How do you get one small protein to cover greasy side chains, charged arginines and a stretch of exposed backbone all at once? That is the problem posed by this acylphosphatase from Prosthecochloris, where a glycine-rich loop runs into a partly hydrophobic helix. Every structure and binding verdict here comes from computation rather than experiment.

Here is the target: MEKRVRAEVSGRVQGVGFRMFIFQKAIRLGLVGQVGNLDNGNVAIDVQGSEELVTKLLEAAHSGPPAATVSDITVQPLPLDMAVRDFIITA

And here is our starting design, a helical minibinder of 88 residues: SPEEELERVMAEMEETIEKLDAMTAENTEEEYEELERRVLRTMRRFERAVDAIEEMSEELEERAEAMRQYYMLKADQFMTRWEEYQRQ

The binder's second helix lies against target M20, F23, Q24, I27 and R28, while its third reaches target G17 and R19. Each trial mutates the best design so far, which I'll call the parent.

Trial 1 changes D to E at position 51 and L to V at position 73. Binder D51 forms a salt bridge with target R28, and L73 grazes the target's G15 to G17 loop. Given both mutations, the binder will likely bind about as before, so the parent stays. The bridge disappears, suggesting it is dispensable, though a new hydrogen bond from binder D76 to target V16 may compensate.

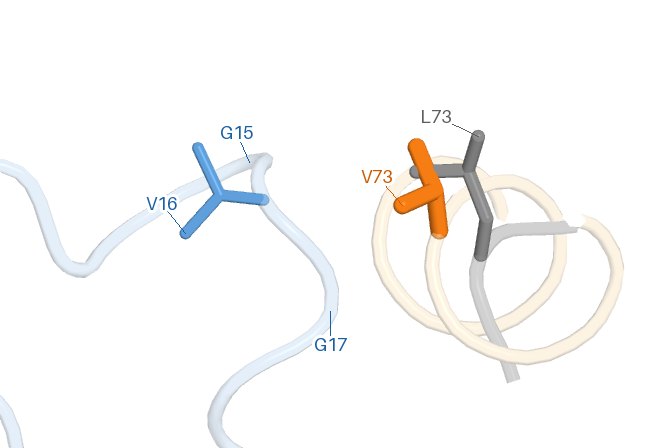
L to V at position 73 beside target G15, V16 and G17, with the old side chain gray, the new orange and target residues blue. Throughout, dashed lines are the polar contacts of just the one model drawn; the discussion ignores those that don't recur across predictions.

Trial 2 changes F to W at position 78, a third-helix site with no lasting target contact. I'd call this a big predicted winner, and it becomes the parent. The tryptophan also stays off the target, but binder Y71 now meets target M20, and binder M79 meets target I89. Perhaps the larger ring adjusts how the helix sits.

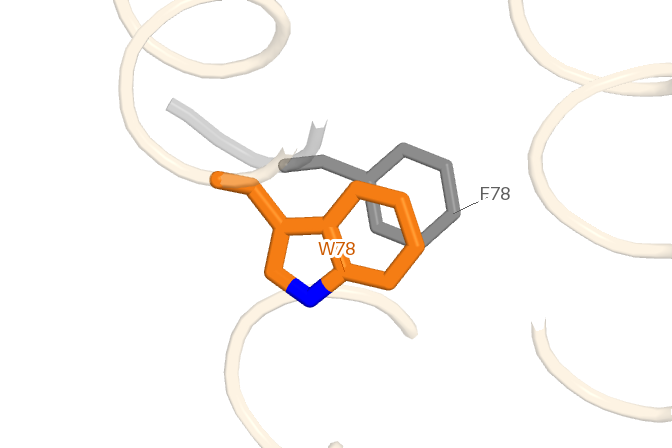
F to W at position 78, with no target residue near enough to draw.

Trial 3 changes E to F at position 47 and Q to S at position 77. Binder E47 hydrogen-bonds to target Q24 and rests against R28; binder Q77 bonds to the backbone of target G15. The pair: a far worse binder, by prediction. The phenylalanine touches target Q24, I27 and R28, but both hydrogen bonds vanish, and either loss could matter.

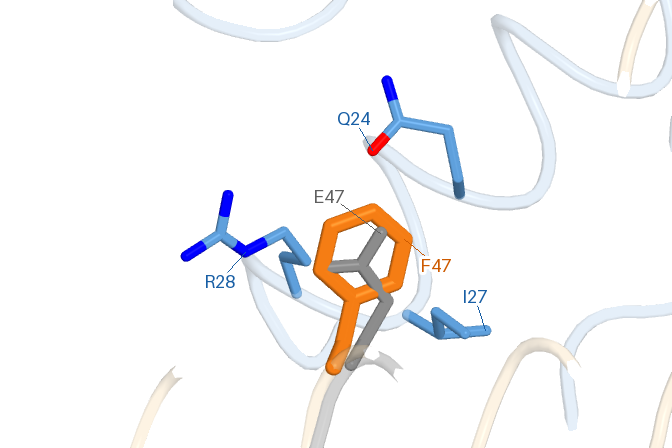
E to F at position 47, with target Q24, I27 and R28.

Trial 4 changes E to H at position 36 and R to V at position 44, both on the second helix. Binder E36 skims target I89, while R44 lies on target F23 and I27, pairs with D86 and bonds to the F87 backbone. Together, these mutations are expected to raise affinity, and both carry forward. The histidine settles on target I89, and the valine keeps only the hydrophobic contacts. Better packing may outweigh the lost polar links, but I can't credit either mutation alone.

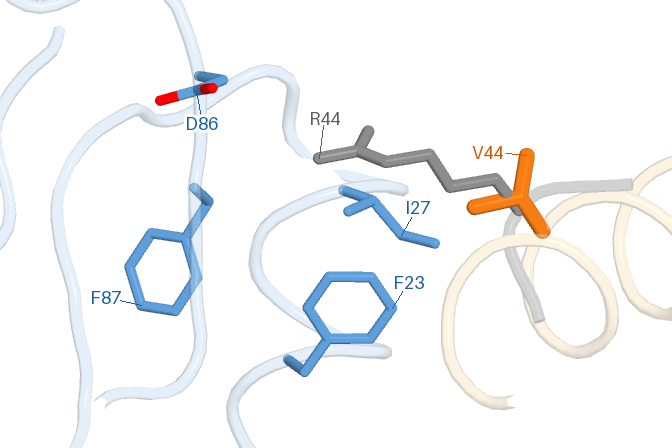
R to V at position 44, with target F23, I27, D86 and F87.

Trial 5 changes R to H at position 87, near the binder's end, where the arginine only brushes target D39. With this mutation, the binder will likely bind much the same, and we keep the parent. The histidine's contact is equally faint, so little seems at stake.

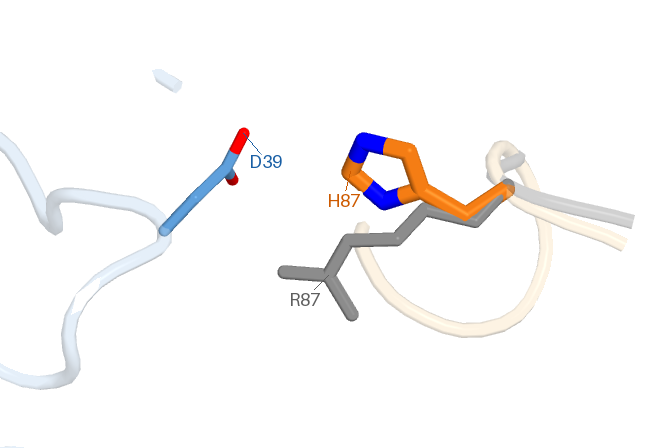
R to H at position 87, with target D39.

Trial 6 changes D to Y at position 76. This third-helix aspartate hydrogen-bonds to the target backbone from G15 through F18 and forms a salt bridge with R19. I'd call the tyrosine a heavy loser for predicted binding. The binder shifts, and the ring lies against target G17, M20, F21, P65 and P66. It is probably too bulky to sit where the loop's backbone amides can bond to it.

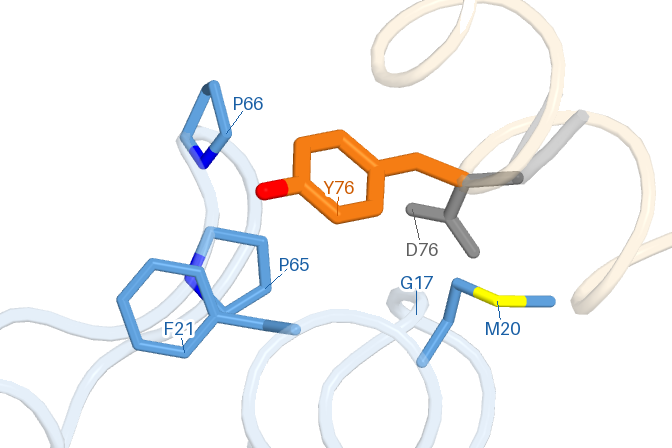
D to Y at position 76, the old binder overlaid on the new pose, with target G17, M20, F21, P65 and P66.

Trial 7 combines Q to Y at position 69, where the glutamine touches target P66, with D to H at position 76, that same loop-binding aspartate. The combination: essentially no change in modelled binding, and no new parent. The tyrosine loses contact, while the histidine nestles against the loop and hydrogen-bonds to the backbone of target G17. A polar group that fits may partly replace aspartate, although the other mutation clouds the comparison.

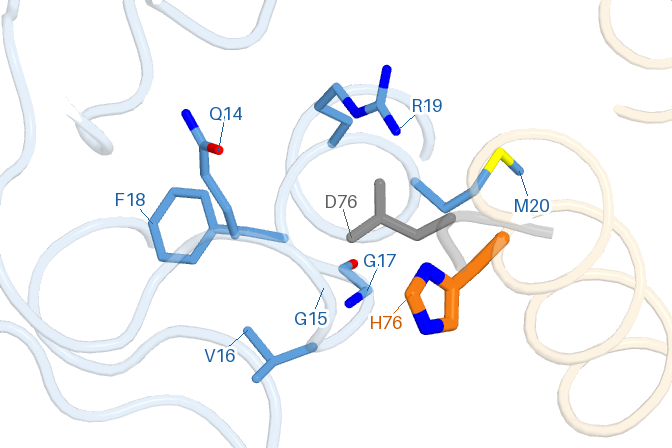
D to H at position 76, with target Q14 through M20.

Trial 8 changes M to F at position 23, in a binder loop with no stable target contact. This mutation is expected to raise affinity, and it joins the parent. The phenylalanine makes no stable contact either, so the contacts don't explain the gain.

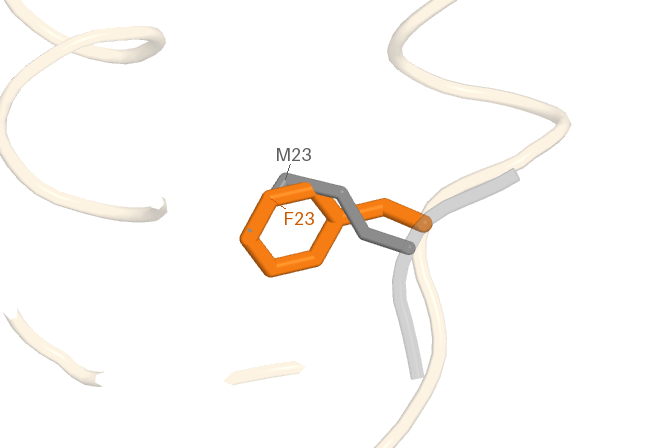
M to F at binder position 23, with no target residue within drawing range.

Trial 9 changes V to I at position 50, where the valine just reaches target R28. Given isoleucine, the binder will likely bind no differently, so valine stays. Even that faint touch is gone, suggesting a peripheral position.

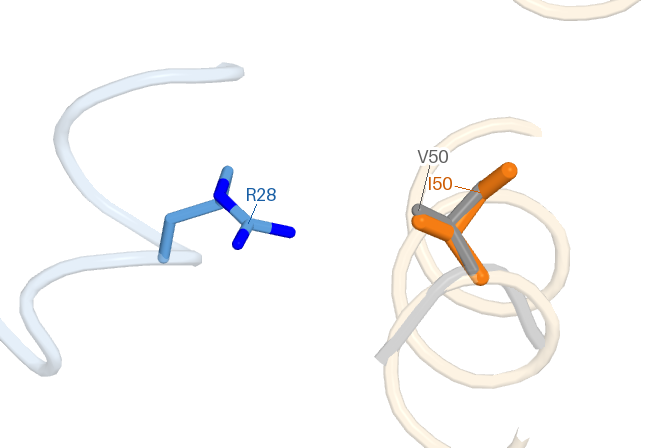
V to I at position 50, with target R28.

Trial 10 changes E to Y at position 47. In this parent, the glutamate has both a hydrogen bond to target Q24 and a salt bridge to R28. I'd call this a loser for computed binding. The tyrosine leans on target I27 and R28 but makes neither polar link, and ring packing apparently cannot replace them.

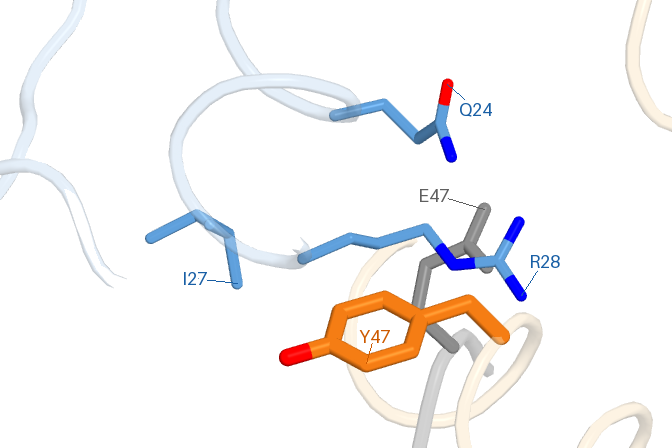
E to Y at position 47, with target Q24, I27 and R28.

Trial 11 concerns a second-helix methionine lying across target M20, F23 and Q24. M to F at position 43: no real change in predicted binding, so the parent stands. The ring touches the same residues while some neighbouring contacts rearrange, suggesting room for either hydrophobic shape.

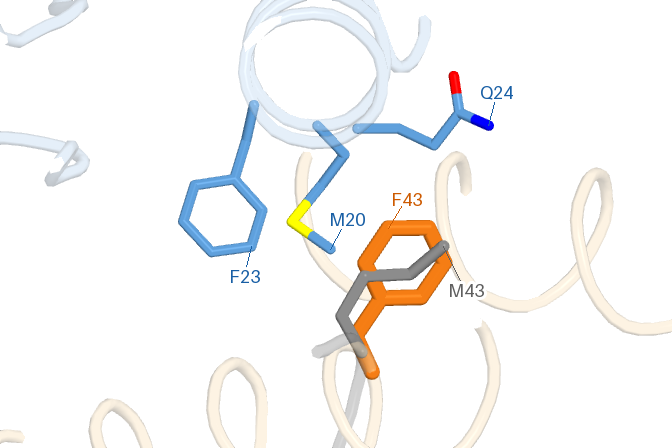
M to F at position 43, with target M20, F23 and Q24.

Trial 12 changes A to V at position 64, a third-helix residue with no regular target partner. This mutation is expected to leave affinity roughly intact, and it isn't kept. Valine finds no partner either, which probably explains the indifference.

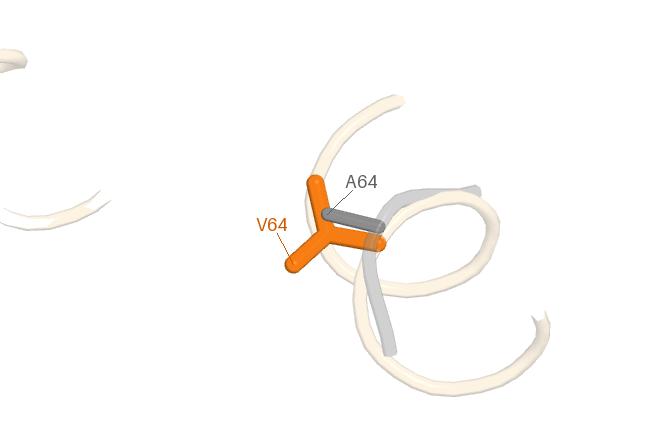
A to V at position 64, with no target residue close enough to show.

Trial 13 changes D to L at position 76, replacing the carboxylate that holds the target loop and R19. If the binder gets this leucine, it will likely bind far worse. No reliable bound arrangement emerges, so I can't describe new contacts. Leucine has roughly aspartate's branched shape, but its side chain cannot hydrogen-bond, which suggests that polarity matters here.

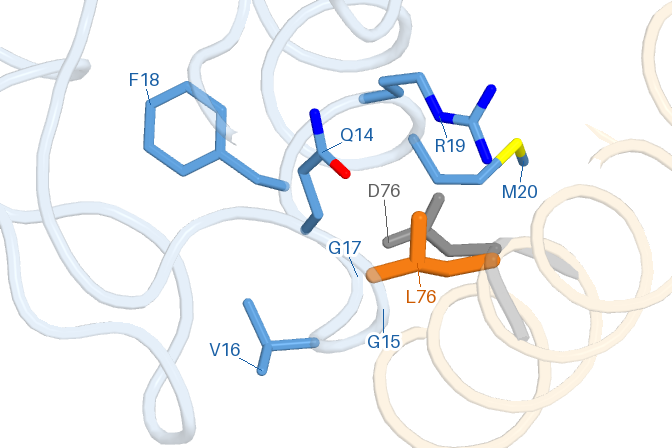
D to L at position 76, the variant overlaid on the parent's pose, with target Q14 through M20.

Trial 14 changes L to P at position 40 and E to N at position 47. The leucine sits among target M20, F23 and I89, and the glutamate engages target Q24 and R28. I'd call the pair a major predicted loser. Proline retains only target F23, and asparagine merely touches target R28. A proline-distorted helix and the lost polar links could both contribute.

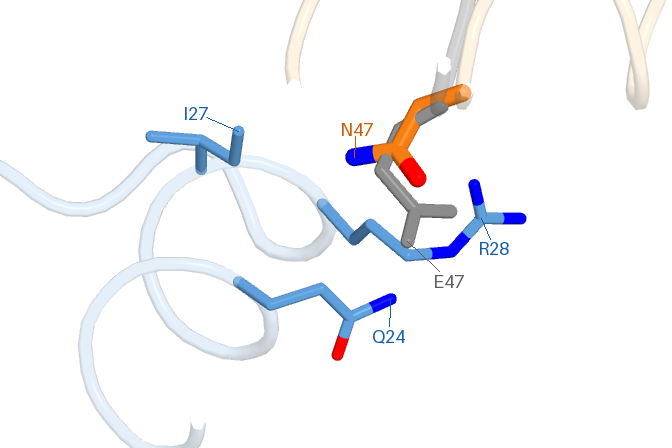
E to N at position 47, with target Q24, I27 and R28.

Trial 15 alters just that leucine among target M20, F23 and I89. L to F at position 40: a much worse binder, as modelled. The ring keeps those partners, but binder V39 and Y71 both lose target M20. I suspect the extra bulk props the surfaces apart.

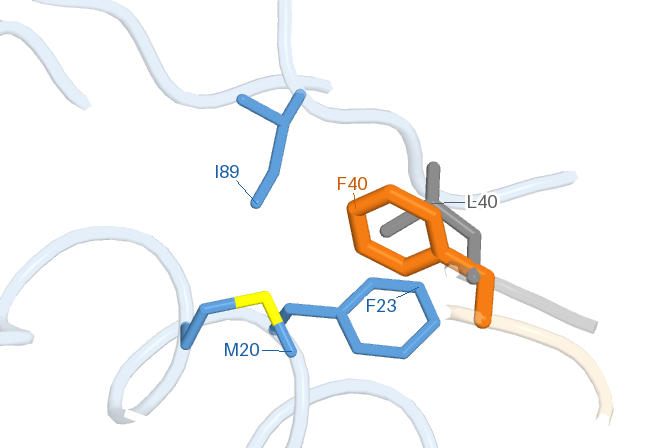
L to F at position 40, with target M20, F23 and I89.

Trial 16 changes M to W at position 79, where the third helix presses on target R19, M20 and I89. This mutation is expected to lower affinity. The tryptophan additionally reaches target A91, but binder V39, M43 and V44 lose target M20, F23 and I27, respectively. Extra reach on one helix seems to cost packing on the other.

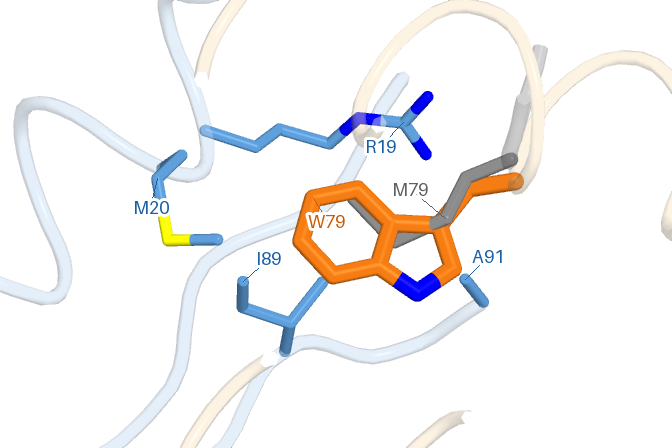
M to W at position 79, with target R19, M20, I89 and A91.

The best design, then, is the one from trial 8, predicted to bind far better than the start, with a confidently modelled interface. It carries M to F at position 23, E to H at position 36, R to V at position 44 and F to W at position 78.

Here is its sequence: SPEEELERVMAEMEETIEKLDAFTAENTEEEYEELHRRVLRTMVRFERAVDAIEEMSEELEERAEAMRQYYMLKADQWMTRWEEYQRQ

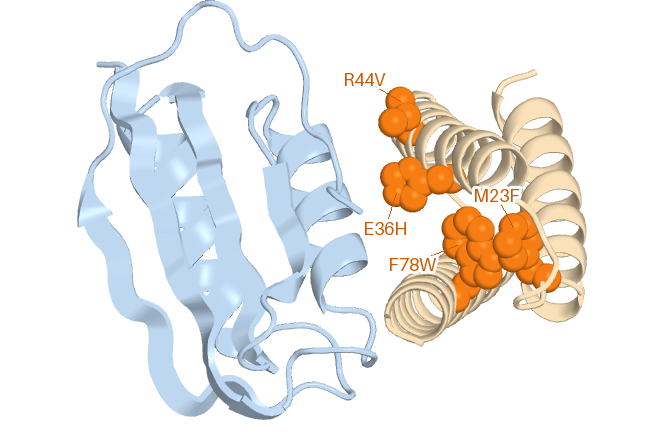
The whole final complex, target pale blue and binder pale orange, with side chains that differ from the start as orange spheres.

So what does this target want? The predictions favor a compact hydrogen-bonding group at binder position 76, facing the target's loop backbone: aspartate, or possibly histidine. They favor glutamate at binder 47, linking target Q24 and R28. Over the target's hydrophobic M20, F23, I27 and I89, they favor close packing from binder L40, M79 and either M or F at 43, joined by H36 and V44, which were only tried together. Away from direct contact, they prefer binder W78 and F23, for uncertain reasons. And they argue against leucine or tyrosine at 76, trading away the polar links at 47, large rings at 40 or 79, and probably proline within the second helix.